The target was the bacterial large ribosomal subunit protein uL22: MEGKAIQRFVRVSPFKARRLIPLVKGKPVLEALAVLDFTPGKASHHLWKAIHSASMNLINKAGEIRVKEEDLYVKSVVIDEGPFFKRIRPMSLGRAGLIRKRTSHITVIVEERR

The starting binder was a nanobody (VHH): QVQLQESGGGLVQAGGSLRLSCKASGITLSEYLTTWYRQAPGKERELVALINPDGKTLTVDSVKGRFTISRDNVQNTVYLEMNNLKPEDTAVYYCNAINALRLENYWGQGTQVTVSS

Co-folded model of the target and the binder:
């Protein structure tokens, strides 16, 4: 049984998010969440939410079948590049700067292992 | 050179207690997420408990209330205190240390715990 979650238009760099994949892929969900919870940065926060959501989706899909969170594993994590946004930021001395903000689409699949 | 050395395993009767130790050299465990895993014969390795750098812990429901993870920063050692042991706790117990920012992942050799009826 699998659970899936997609976090679209997440305001994090795809490159930063992809660096976290080896730390969570194939691991127990509980360990993956602990690793990300104590890893600073926007990328870790959003990946945490994606893994948690995929886990809750699996548990909800199971219905009357009791599925323990401790038996869930991160099966796959895919980071796709999304559009970027341009932002104007005030700078010192009355200047304004243009900043490009990258986005990502985060897809997580979790699975039950008995 | 980084090494994790588990110790404290052995044979114990059901209801008994053991304390496992994971002593580190070459790294400072307070900078690492430290995890105890176990693997019973013919089964996959499973998470038991973990402690993060800031000292917060997590213990899986199957051993909650019986097992306690802790860290001694002076001794650079992480412990797993196991109480009210049951035959189903029989396994090789492994220590693992991870630092996500440095992309570091270290394993110990494992220590055998055997719980007899």
């Amino acid at each position: 049984m699998e659970g899936k979650a997609i976090q679209r238009f997440v305001r994090v760099s795809p490159f930063k998010a992809r660096r976290l994949i080896p730390l969570v892929k194939g691991k127990p969900v509980l360990e993956a969440l602990a690793v990300l919870d104590f890893t600073p940065g926007k990328a870790s926060h959003h990946l945490w939410k994606a893994i948690h959501s995929a886990s809750m989706n699996l548990i909800n899909k199971a219905g009357e079948i009791r599925v323990k969170e401790e038996d869930l594993y991160v099966k796959s994590v895919v980071i796709d590049e999304g559009p970027f946004f341009k932002r104007i930021r005030p700078m010192s001395l009355g200047r304004a700067g243009l900043i490009r903000k990258r986005t990502s689409h985060i897809t997580v699949i979790v699975e039950e292992r008995r | 050179q980084v090494q994790l050395q588990e110790s404290g395993g052995g044979l114990v009767q059901a209801g008994g207690s053991l304390r496992l130790s994971c002593k580190a050299s070459g790294i400072t465990l307070s900078e690492y997420l430290t995890t105890w895993y176990r693997q019973a014969p013919g089964k996959e390795r499973e998470l038991v408990a973990l402690i993060n750098p800031d000292g917060k812990t997590l213990t899986v429901d199957s051993v909650k209330g019986r097992f306690t993870i802790s860290r001694d920063n002076v001794q650079n050692t992480v412990y797993l205190e196991m109480n009210n042991l049951k035959p189903e706790d029989t396994a090789v117990y492994y220590c693992n240390a991870i630092n996500a920012l440095r992309l570091e992942n270290y394993w110990g050799q494992g220590t055998q715990v055997t719980v007899s009826s």

The site centred on the target's helical residues L30, E31, A34, V35, D37 and F38, with R19, L23, K27, P28, T39 and E70 around them. The nanobody started with L33 in CDR1 against target A34 and V35, L50 in CDR2 against E31 and A34, and framework Y37 hydrogen-bonded to E31. Numbering runs sequentially along each chain and follows no antibody scheme.

All structures and binding effects here were computed, and none was measured in a lab. Each variant was built on the baseline, the best design up to that point, and its mutations were dropped unless I say they were kept.

The first variant had L to G at position 33 and T to D at position 35, and predicted affinity fell far below baseline. No reliable pose emerged. Glycine removed the side chain that had covered target A34 and V35, while aspartate put a negative charge near target E31. Either could have been responsible.

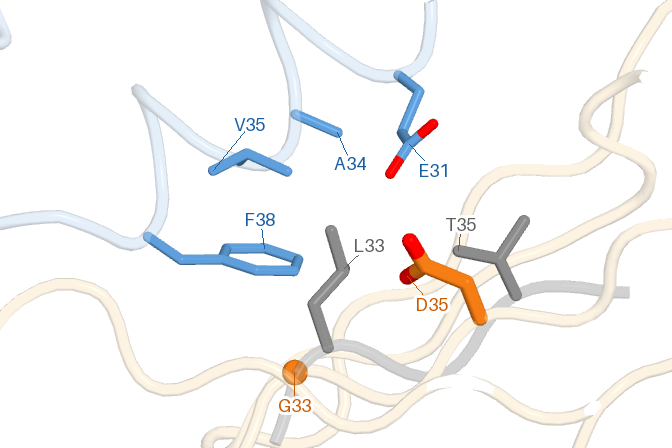
L to G at 33 and T to D at 35 near target E31, A34, V35 and F38, with old side chains gray, new ones orange and target residues blue. Throughout, dashed lines are the polar contacts of just the one model drawn; only those that persist from model to model count as bonds in the text.

With L to T at position 58 and I to L at position 98, the modelled interaction was greatly reinforced, and both were kept. In CDR3, I98 had only grazed target K27 and E31, whereas L98 packed against those and also L23 and V35. In CDR2, T58 made less contact with target L30 than leucine had. That suggested leucine's shape at 98 was the main benefit, though this variant did not separate the two.

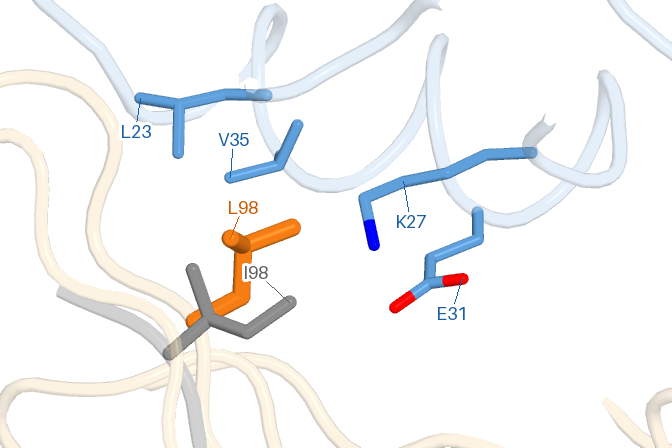
I to L at 98, with target L23, K27, E31 and V35.

Combining L to A at position 50 with L to P at position 103 was likely a major setback. The complex could not be modelled with confidence. Binder L50 had rested on target E31 and A34, and L103 in CDR3 on R19 and L23. Both replacements had less reach, and proline may also have constrained the loop.

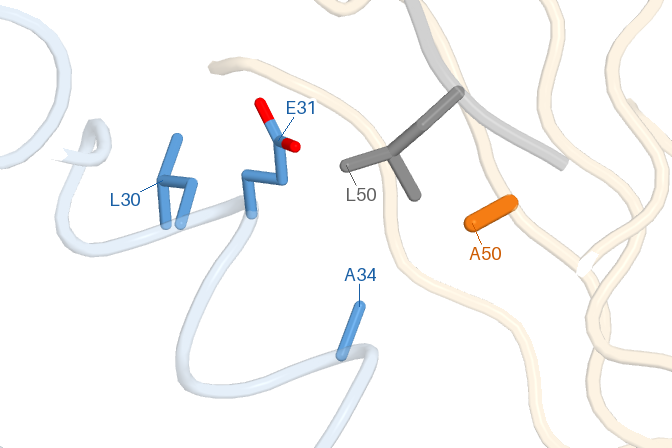
L to A at 50, with target L30, E31 and A34.

Next came N to D at position 52 and P to F at position 53, which sharply lowered predicted affinity and left no dependable pose. In the baseline, binder N52 brushed target A34 and P53 lay against F38. An added charge and a bulky ring in place of proline may have disturbed this CDR2 turn.

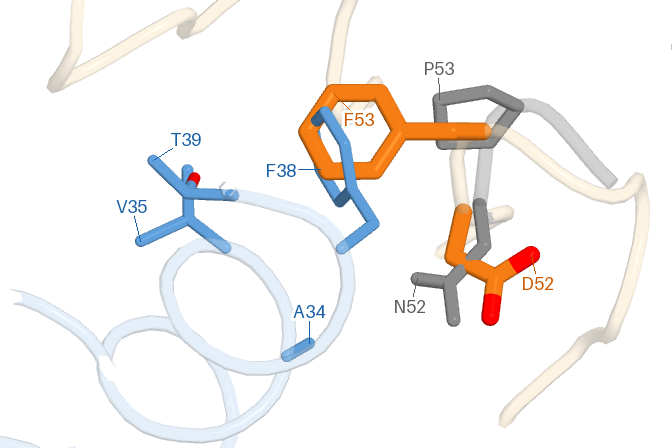
N to D at 52 and P to F at 53, laid onto the baseline pose, with target A34, V35, F38 and T39.

Under N to A at position 52 and P to K at position 53, the computed interaction was badly undermined. Binder A52 picked up target F38, but K53 found no lasting partner, L33 lost F38, and Y37 stopped packing on target P28 and E31. Proline's compact, nonpolar ring probably suited F38 better than a flexible, charged lysine.

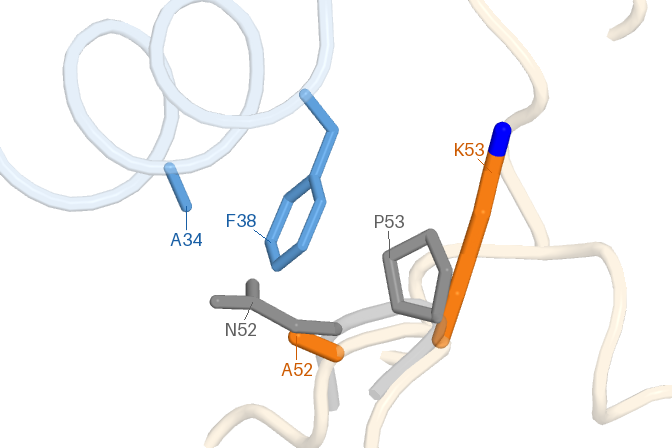
N to A at 52 and P to K at 53, with target A34 and F38.

Pairing T to S at position 58 with N to W at position 99 was likely a large step back. Serine skimmed target L30 just as threonine had, while tryptophan gave up asparagine's faint contact with target L23. Binder L33 lost target V35, and Y37 lost its packing on P28 and E31, so the large CDR3 ring may have shifted the fit.

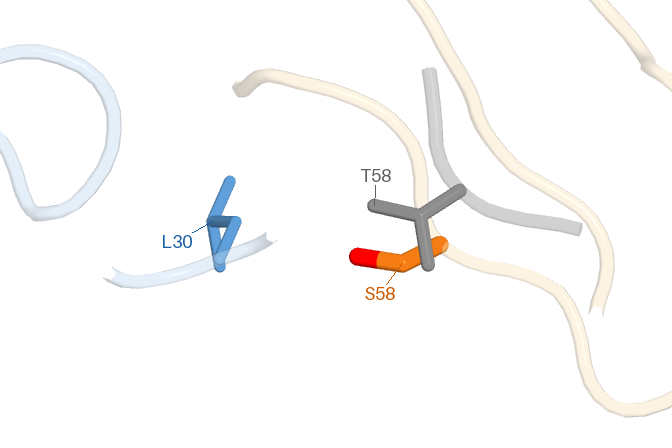
T to S at 58, with target L30.

Against the baseline, L to Q at position 50 plus L to R at position 98 reduced predicted affinity severely. No convincing pose was found. The leucines had covered target A34 on one side and L23 and V35 on the other, and polar or charged replacements were presumably poor partners for that greasy surface.

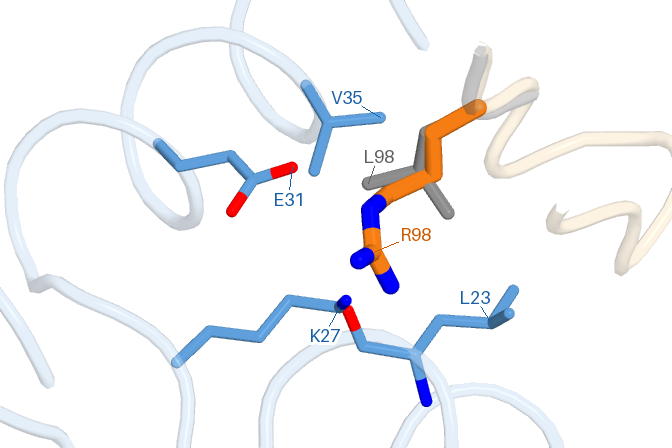
L to R at 98, laid onto the baseline pose, with target L23, K27, E31 and V35.

Due to L to M at position 103, the predicted interaction was weakened. Leucine had packed on target R19 and L23, but methionine only grazed R19, and binder L98 lost target K27 and E31. Being hydrophobic was apparently not enough, and leucine's branched shape seemed to matter.

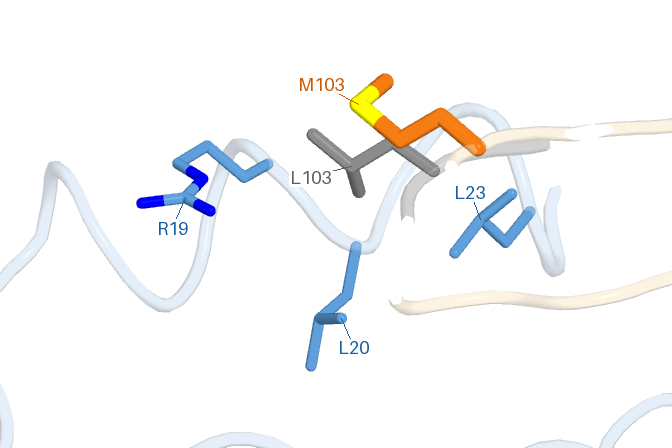
L to M at 103, with target R19, L20 and L23.

Changing L to F at position 29 was likely a wash. Neither side chain at this CDR1 position made lasting contact with the target. Binder L98 lost target K27 and L103 lost R19, at no evident cost.

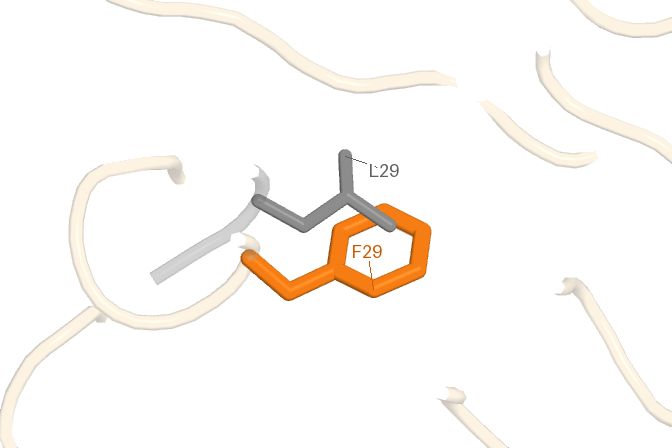
L to F at 29, with no target residue near enough to draw.

Together, D to R at position 54 and R to L at position 102 raised predicted affinity above baseline, and both were kept. Binder D54 in CDR2 had no stable partner, whereas R54 formed a salt bridge with target D37. Position 102 in CDR3 made no lasting contact either way. The new charge pair was the natural explanation, although it was not tested alone.

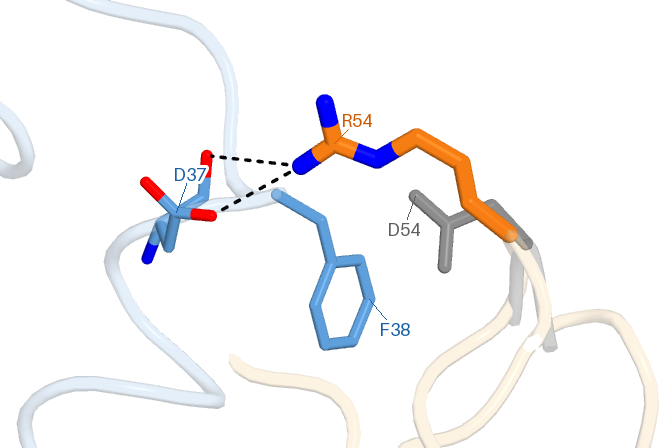
D to R at 54, with target D37 and F38.

With R to E at position 54 and L to N at position 103, the modelled interaction was undermined. Glutamate lost the salt bridge to target D37, and asparagine lost the packing on R19 and L23. Binder K56 paired with D37 instead, which again suggested that this spot attracted positive charge, but it did not make up for the losses.

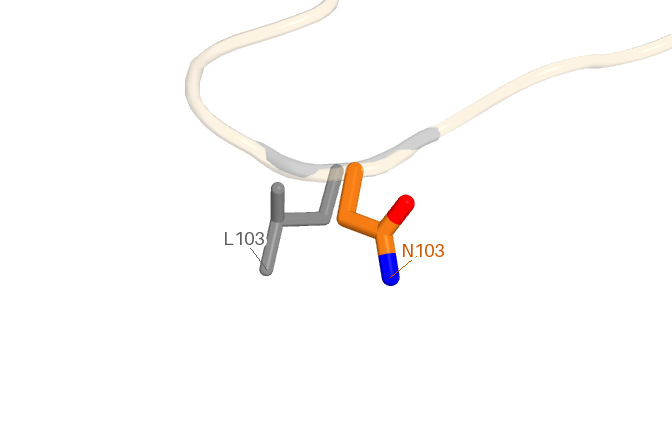
L to N at 103, with the old binder laid onto the new pose and no target residue near enough to draw.

Swapping T to M at position 34 likely made no real difference. This CDR1 position had no persistent target contact before or after, and framework L47 merely traded target E31 for L30.

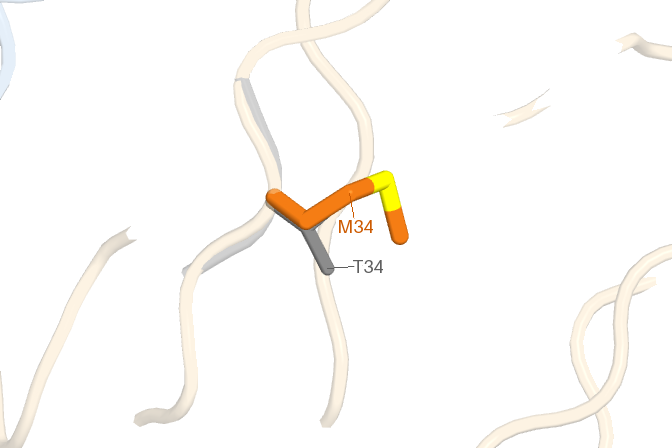
T to M at 34, with no target residue near enough to draw.

On its own, N to Y at position 52 dropped predicted affinity far below baseline. Asparagine had lightly touched target F38, while tyrosine packed on A34 and D37, and binder L47 lost target E31. The contacts did not explain a loss this large. Since the variants with aspartate and alanine also fared badly, asparagine may have helped shape the turn.

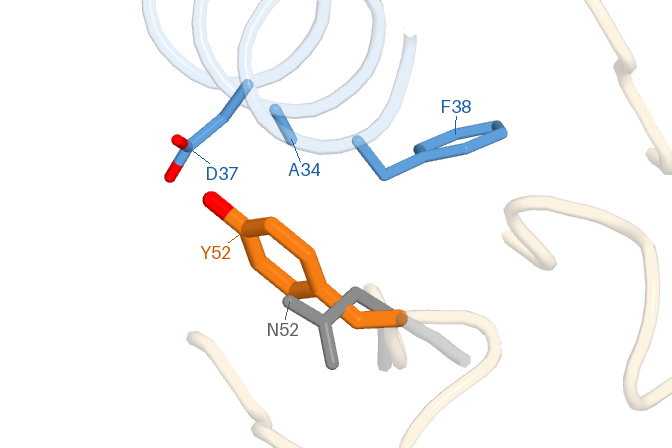
N to Y at 52, with target A34, D37 and F38.

Following E to Q at position 31 and L to I at position 98, the computed interaction was weakened. The binder's residue 31, in CDR1, just brushed target F38 in both forms. Isoleucine at 98 held on to target V35 but lost L23, K27 and E31. This echoed the earlier comparison: isoleucine branches closer to the backbone and seemed unable to match leucine's reach.

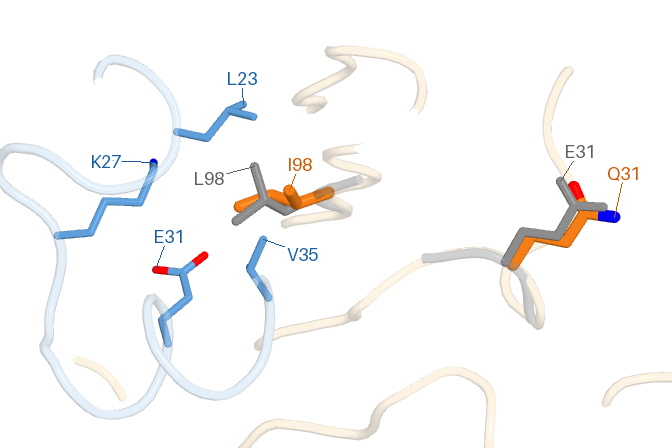
L to I at 98 and E to Q at 31, with target L23, K27, E31 and V35.

Going from L to I at position 33 was likely a serious setback. Leucine had spanned target E31, A34, V35 and F38, while isoleucine retained only V35, and binder Y37 and L98 also lost packing. The two residues are isomers and this was the only mutation, so shape was the probable cause.

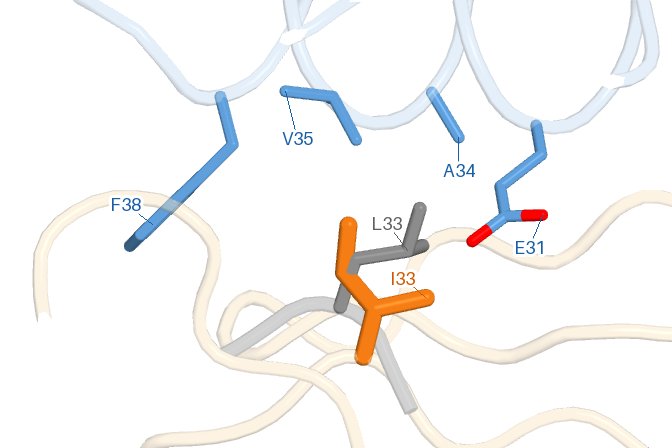
L to I at 33, with target E31, A34, V35 and F38.

Relative to the baseline, N to R at position 105 increased predicted affinity, and it was kept. Asparagine at this CDR3 position had only skimmed target K27. Arginine packed along K27, hydrogen-bonded to the backbone of target L23 and formed a salt bridge with target E31. These gains apparently outweighed both the nearby positive charge of K27 and some packing lost by binder Y37, L50 and L98.

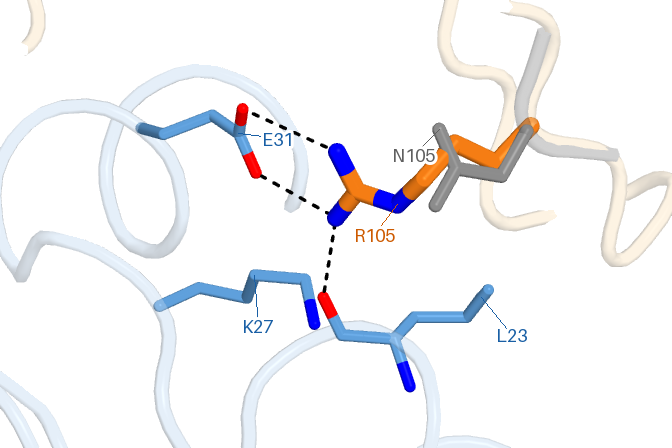
N to R at 105, with target L23, K27 and E31.

That variant was the best overall, with a confidently modelled interface and predicted binding far better than at the start. It carried R54, T58, L98, L102 and R105: QVQLQESGGGLVQAGGSLRLSCKASGITLSEYLTTWYRQAPGKERELVALINPRGKTTTVDSVKGRFTISRDNVQNTVYLEMNNLKPEDTAVYYCNALNALLLERYWGQGTQVTVSS

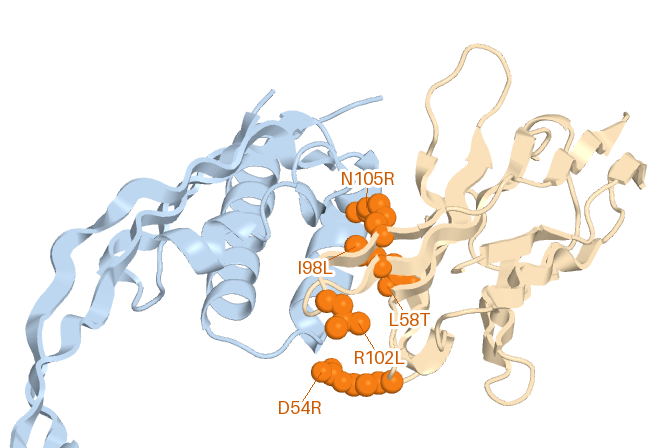
The final complex, with the target pale blue, the binder pale orange and side chains that differ from the start as orange spheres.

For this target, the predictions favored a leucine-rich centre: binder L33 over target A34, V35 and F38, L98 over L23 and V35, and L103 against R19. Binder L50 on target A34 also looked worth preserving, though it was only ever changed alongside another position. Around that centre they favored arginines reaching the target's acids, R54 to D37 and R105 to E31, with binder N52 and P53 left intact beside target F38. Framework Y37, L47, V60 and D61 also made contact but were never varied.

The predictions argued against treating hydrophobic residues as interchangeable, since isoleucine at 33 and methionine at 103 each fell short of leucine, as did the designs with isoleucine at 98. They also disfavored variants that shrank those leucines or made them polar, put bulk at 52, 53 or 99, or placed an acid at 54. Mutations at binder positions 29 and 34, which had no lasting target contact, offered no predicted gain.